# Editing a minibinder against archaeal riboflavin kinase

The target, an archaeal riboflavin kinase: MKPLYFFYLLEIAKVGGLFERVSISTTQIGERLGVSQQTASRRMKHLEKEDLITRDFDSSRTQVISLTEKGIAMLKKVHEELNVFFEKSPVSLCLKGRVLGGIGEGRYYVSKYKKFFEMNLNITPYPGTLNVRLLDETDILNRKKIELQGGILMKGFTDETRSFGDVWAYRVDISNNDGNGDEVEGYILKIKRTHYTSNIIEIISRWNLREKLHLQDGSFIKICYDSGS

The starting 78-residue minibinder: NDDDDDDQQEAEAIARRMALLLQQMAAKAKNPKAKELAEEAAEEVQEAMKKGKKGLNEESLDRAGDKIDEIIKEGQKQ

Here is the predicted structure of the unmutated complex.
Amino acid sequence: MKPLYFFYLLEIAKVGGLFERVSISTTQIGERLGVSQQTASRRMKHLEKEDLITRDFDSSRTQVISLTEKGIAMLKKVHEELNVFFEKSPVSLCLKGRVLGGIGEGRYYVSKYKKFFEMNLNITPYPGTLNVRLLDETDILNRKKIELQGGILMKGFTDETRSFGDVWAYRVDISNNDGNGDEVEGYILKIKRTHYTSNIIEIISRWNLREKLHLQDGSFIKICYDSGS
Amino acid sequence: NDDDDDDQQEAEAIARRMALLLQQMAAKAKNPKAKELAEEAAEEVQEAMKKGKKGLNEESLDRAGDKIDEIIKEGQKQ
């Protein structure tokens, strides 16, 4: 990281975002950074020479600044690395839901992705998915938080009859919500091309989860994610 | 030493931002080595600010920036 580049580019992006032209004077830049106008002006010329920004003046003689592709790339690289650093904190979240009846396409998808599950998850999956309706908006939000943690990617493919999108898998421990506390390993699937409903999740496992956890349609289920696992 | 006070003011302004970032990294680091590196780097920047022109310049800021990159890499190790 180049601190004298990064922090100036960051202040510009705070005003106009990454892609917009921003009207900001060197006086205003100096105030935001705690430096003189003369210092800000000199630094802006340096950033322009380094092809990190472009400058123009509108009809009102107000300085207009844009980040270049090089400036955006430098800012995004550092920002993304810091976000990863700060988001590597352990995340422990549980979802609550009800087991849904019906099979849908779960058995079909498991059969098509079987080799990918074996290679990437090191399991031979039970043929089928456990489908679960999340109980409330808190559970839907927590699902989104789990998805942000970065799962195991199984790349999409095309056979002669159809395309299969990317699938993300997230390791979870599954229990009967009112059971004895026994937990069984499974994986939440996120299928990129699905938009069925935001409150339904699909789970695979090496086990028949209905038998292992004594589940029926409508049974309450608890699904817990831990990023440390 | 009669160097430009504006350059020193800029270096101090950026150093304060660096020190805050390094303190946040130390507070959140899970990897013990990443935490130690962040704590040491924060102290070095703070000591450099106390020394003024003798300790704080563009080169010392760039070295602190390189340490941030190192701490990020260390924090990504298991």

The site combined a hydrophobic stretch, including target P3, L4, F7, L82, F85 and F86, with a polar patch around Y8, T39, R42 and R43. Binder helix 1 spanned both, placing E10 in the polar patch and I14, M18, L21 and M25 along the hydrophobic stretch. Binder helix 3 ran from the target's N-terminus to its F85.

All structures and binding effects described here, however plausible, were computed rather than measured. Each variant was made from the running best and compared with it.

## Variant 1: Q24W

Q24W, in binder helix 1, ranked lower than the starting design and was dropped. The tryptophan lay against target F86, as the glutamine had, and found no new partner. Elsewhere, binder L21 lost target L82, and binder R17 exchanged its salt bridge with target E11 for a hydrogen bond to the L33 backbone. The bulky ring may have shifted the helix, though which change mattered was unclear.

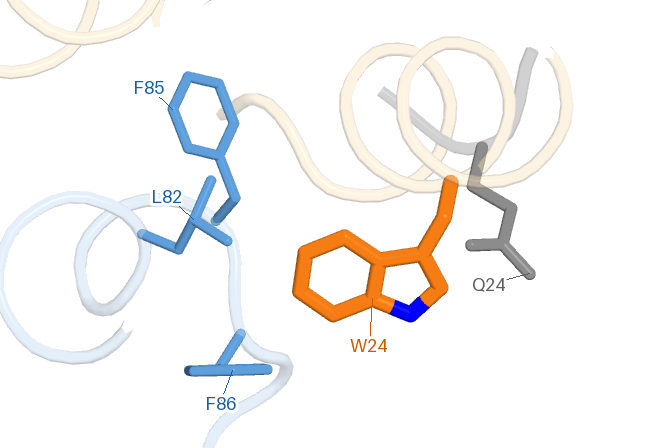
Q24W beside target L82, F85 and F86, with the old side chain gray, the new one orange and target residues blue. Throughout, dashed lines are the polar contacts of just the one model drawn; only those that persist from model to model count as bonds in the text.

## Variant 2: G65K and I72A

The helix 3 edits G65K and I72A were strongly disfavored by the calculation, and the complex could not be modelled reliably. G65 had just grazed target M1 and P3, while I72 had rested on target E81 and L82. Lysine may have crowded the target's N-terminus, or alanine may have removed useful packing. Neither was kept.

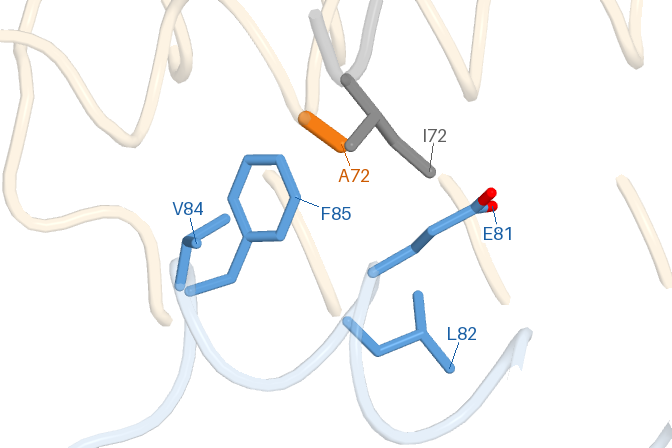
I72A with target E81, L82, V84 and F85.

## Variant 3: I71V and G75A

With I71V and G75A, near the end of helix 3, predicted affinity rose, making this the running best. Valine preserved the contact with target F85. Where G75 had scarcely reached that ring, alanine settled against both it and target V84. Binder K28 and A29 also gained F85, while binder R17 traded target E11 for the L33 backbone and binder I14 lost target L4. Alanine's extra methyl and greater helix propensity offered a plausible explanation, but neither edit was tested alone.

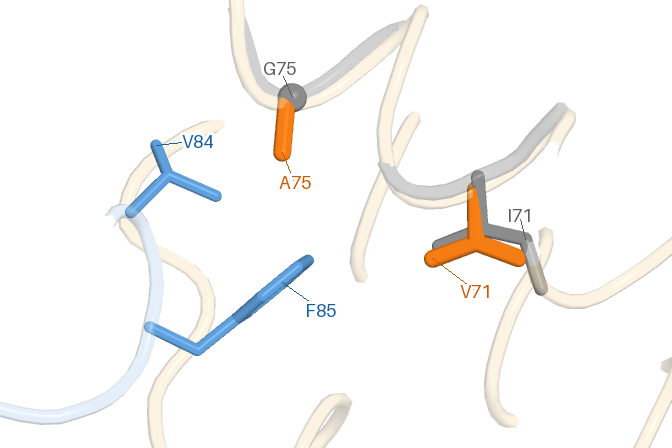
G75A and I71V beside target V84 and F85.

## Variant 4: L21H and D62R

Combining L21H in helix 1 with D62R in helix 3 ranked far lower, and no dependable binding geometry emerged. L21 had nestled against target L82 and F86, nonpolar surroundings that probably suited histidine poorly. D62 had brushed target K2 and P3, where arginine could have met charge repulsion from the lysine. Either could have been responsible, and both were discarded.

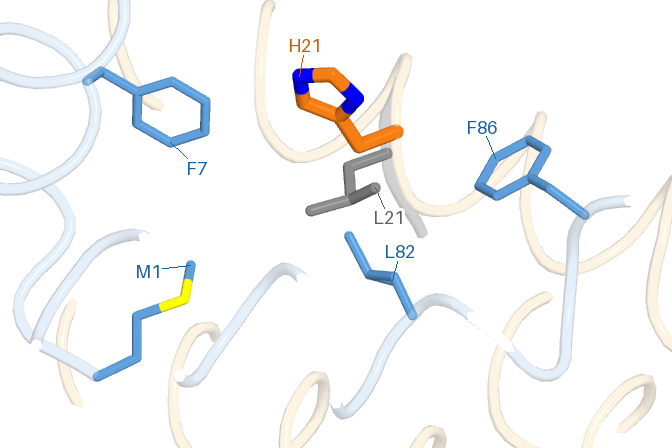
L21H among target M1, F7, L82 and F86.

## Variant 5: E10Q and K28R

Predicted affinity fell with the helix 1 edits E10Q and K28R, so they were left behind. Q10 retained the glutamate's packing and its hydrogen bond to target Y8, but the neutral amide gave up the salt bridges to target R42 and R43. R28 touched target F85 and F86 just as lysine had. The lost charge seemed the likelier cause, although the pairing left that unproven.

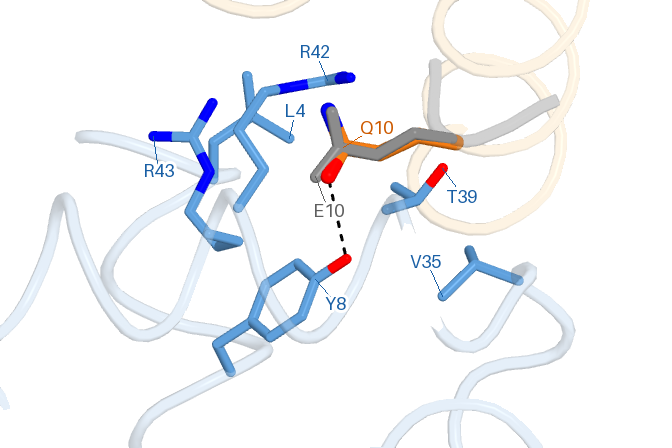
E10Q with target L4, Y8, V35, T39, R42 and R43.

## Variant 6: L61F

L61F, in helix 3, was computed to be highly unfavorable and was not kept. Both leucine and phenylalanine leaned on target L4, so the contacts did not explain the drop. Perhaps the rigid ring fitted poorly in a space suited to leucine.

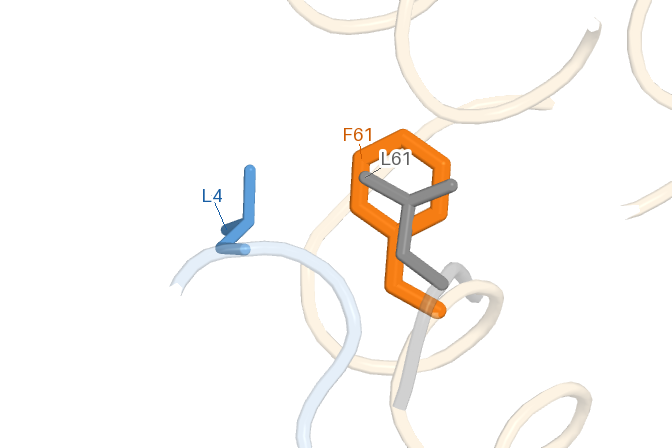
L61F next to target L4.

## Variant 7: L21F and L61Y

With L21F in helix 1 and L61Y in helix 3, predicted affinity fell steeply, and the binder could not be placed with confidence. L21 had contacted target L82 and F86, and L61 target L4. Another ring at position 61 might alone have accounted for the result, leaving the effect of L21F unknown. Both leucines stayed.

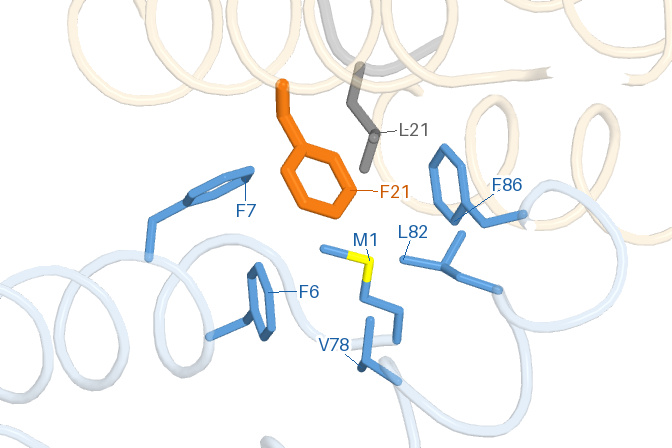
L21F among target F6, F7, V78, L82 and F86.

## Variant 8: I72H and A75G

The calculation disfavored I72H combined with the reversion A75G, both in helix 3. Histidine hydrogen-bonded to the backbone of target E81 but lost isoleucine's contact with L82. Glycine lost target F85 and only skimmed V84, and binder M25 parted from target F86. The new hydrogen bond apparently did not repay the thinner hydrophobic packing, and the running best stood.

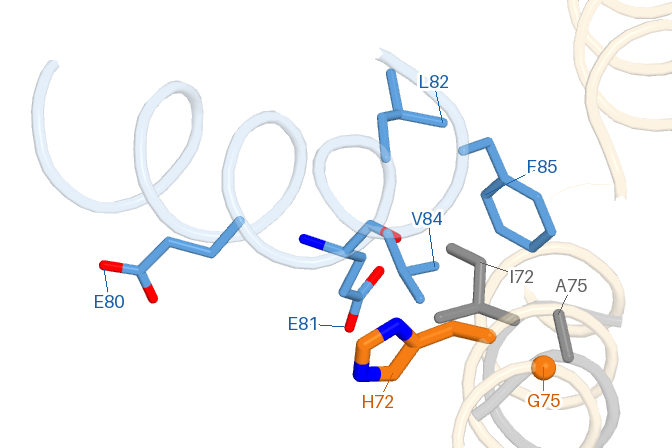
I72H and A75G along target E81, L82, V84 and F85.

## Variant 9: I68Y

I68Y, in helix 3, ranked higher and joined I71V and G75A in the running best. Isoleucine had reached only target M1. Tyrosine kept M1, extended to L82 and hydrogen-bonded to E81, probably because a ring tipped with a hydroxyl suited a hydrophobic patch bordered by a carboxylate. Binder M18 also gained target M1, and binder E58 formed a salt bridge with target K2. In exchange, binder L21, I72 and A75 lost target F86, L82 and V84, respectively.

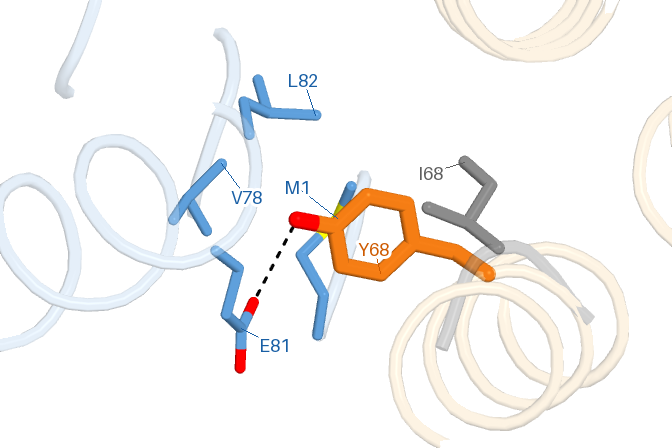
I68Y with target M1, V78, E81 and L82.

## Variant 10: Q9L and D62S

Q9L in helix 1 and D62S in helix 3 left predicted affinity about level and were not adopted. Leucine gave up the glutamine's hydrogen bonds to the backbone of target G34 and S36, and serine lost the salt bridge to target K2. Binder E58 switched from target K2 to R43. The lost polar contacts were presumably either modest contributors or compensated for.

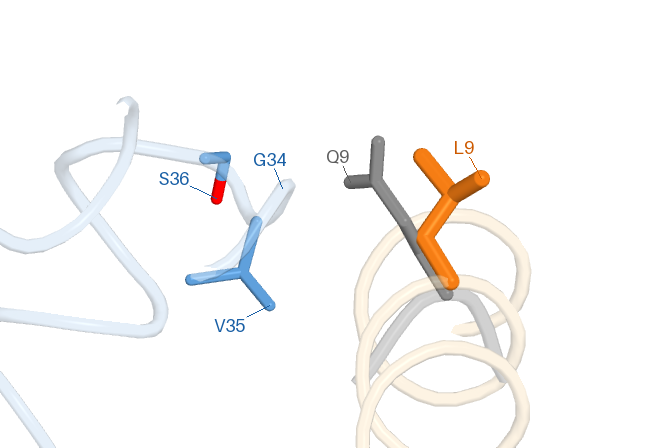
Q9L beside target G34, V35 and S36.

## Variant 11: D6L

D6L, early in helix 1, was computed to be roughly neutral, so aspartate stayed. A hydrogen bond to target S36 gave way to packing against target L4, and binder D7 gained a hydrogen bond to target T39. The exchange appeared to be an even one.

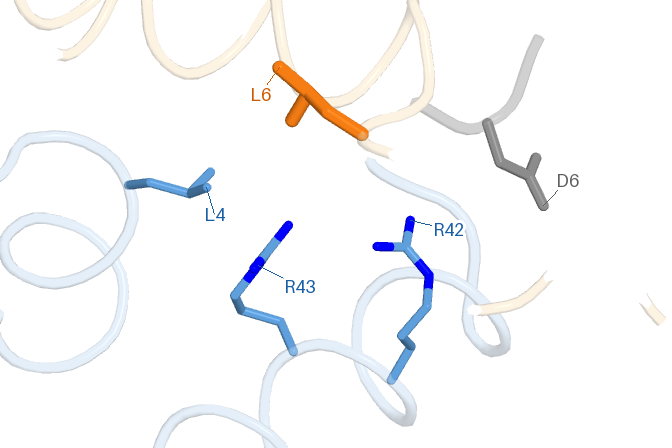
D6L near target L4, R42 and R43, with the old binder overlaid on the new pose.

## Variant 12: D66G

D66G, in helix 3, ranked about the same and was not carried forward. Aspartate and glycine each made only glancing contact with target M1, suggesting that this side chain added little to the interface.

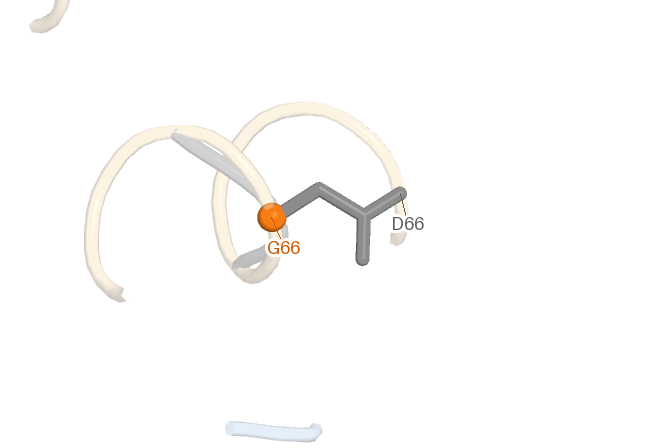
D66G, with no target residue near enough to be drawn.

## Variant 13: E58M

Predicted affinity hardly moved with E58M in helix 3, and the running best was unchanged. Methionine kept the packing against target L4, while the salt bridges from binder positions 58 and 62 to target K2 disappeared. That lysine seemed to matter little, as is common for ion pairs exposed to water.

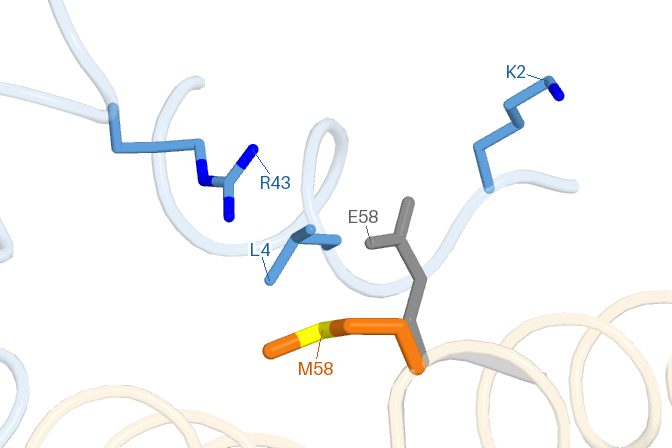
E58M with target K2, L4 and R43.

## Variant 14: E10V and R17M

Together, E10V and R17M in helix 1 ranked far lower and were discarded. The short valine touched only target T39, losing the hydrogen bond to Y8, the salt bridges to R42 and R43, and the remaining packing. Methionine still lay on target F7 and L33 but could not replace arginine's hydrogen bonds to the R32 and L33 backbone. Losses at either position could have driven the fall.

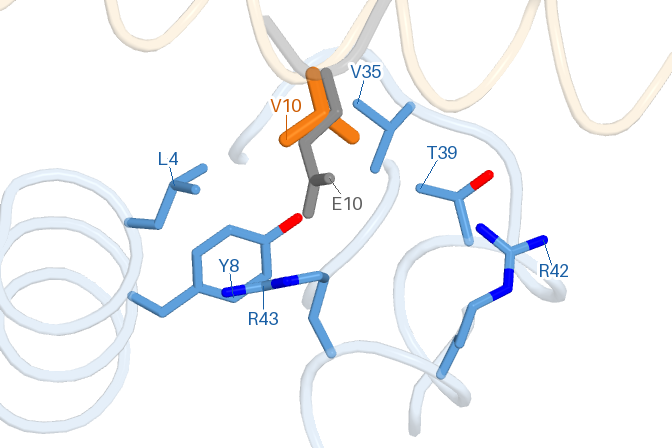
E10V with target Y8, T39, R42 and R43.

## Variant 15: E58F

E58F, in helix 3, was neither favored nor disfavored to any clear degree, and glutamate was retained. Like methionine, phenylalanine stayed against target L4 while the salt bridges from binder 58 and 62 to target K2 vanished. Position 58 apparently had room for a ring, unlike position 61, which touched the same target leucine.

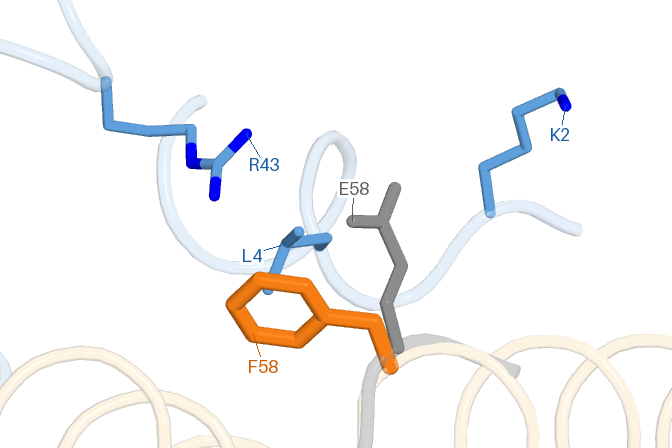
E58F beside target K2, L4 and R43.

## Variant 16: E10L and I72L

E10L in helix 1 with I72L in helix 3 was computed to be strongly unfavorable, and neither was kept. L10 touched target L4 and R43 but made none of the glutamate's polar bonds. L72 retained target E81 and F85, although binder K28 and A29 lost F85. The missing carboxylate was again the leading suspect, though no variant changed E10 alone.

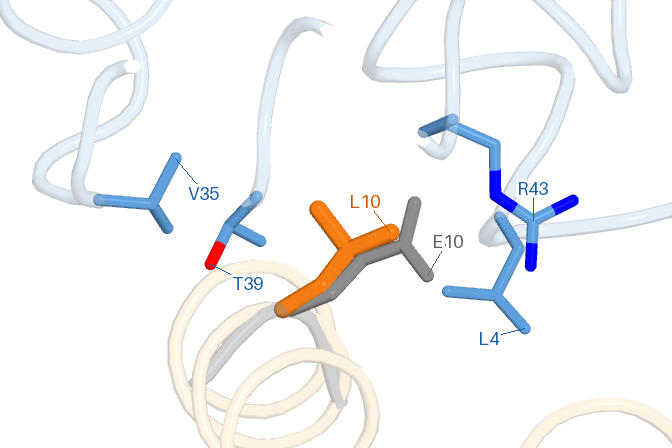
E10L near target L4, V35, T39 and R43, with the old binder overlaid on the new pose.

## The design with I68Y, I71V and G75A

The best design overall was variant 9, carrying I68Y, I71V and G75A. It ranked far higher than the start, and its interface was predicted with confidence.

Its sequence: NDDDDDDQQEAEAIARRMALLLQQMAAKAKNPKAKELAEEAAEEVQEAMKKGKKGLNEESLDRAGDKYDEVIKEAQKQ

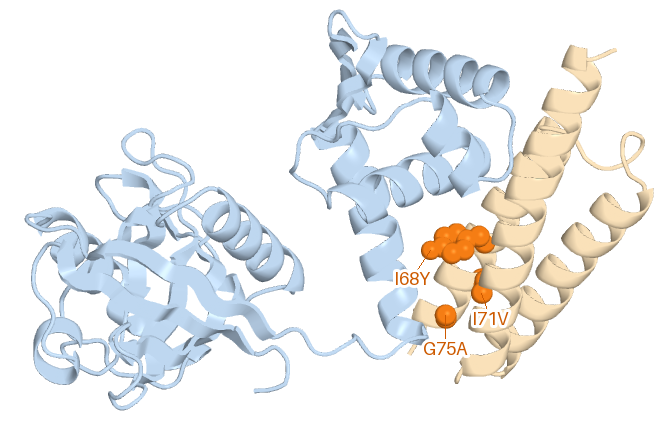
The final complex, with the target pale blue, the binder pale orange and the side chains from I68Y, I71V and G75A as orange spheres.

## What the predictions favored against this target

On binder helix 1, the predictions favored keeping glutamate at 10, facing target Y8, R42 and R43. Binder R17 bonded to the target backbone, while the nonpolar I14, M18, L21 and M25 covered the hydrophobic stretch. The gains came on helix 3, from tyrosine at 68, spanning target M1, E81 and L82, and from valine at 71 paired with alanine at 75 near target F85.

Binder positions 6, 9, 58, 62 and 66 tolerated substitutions, and salt bridges to target K2 looked dispensable. The clearest things to avoid were an aromatic ring in place of L61 and tryptophan at 24. Every variant that replaced binder E10, L21 or I72 also ranked lower, always alongside another edit, so the predictions supported, less directly, a carboxylate at 10 and the original branched aliphatic side chains at 21 and 72.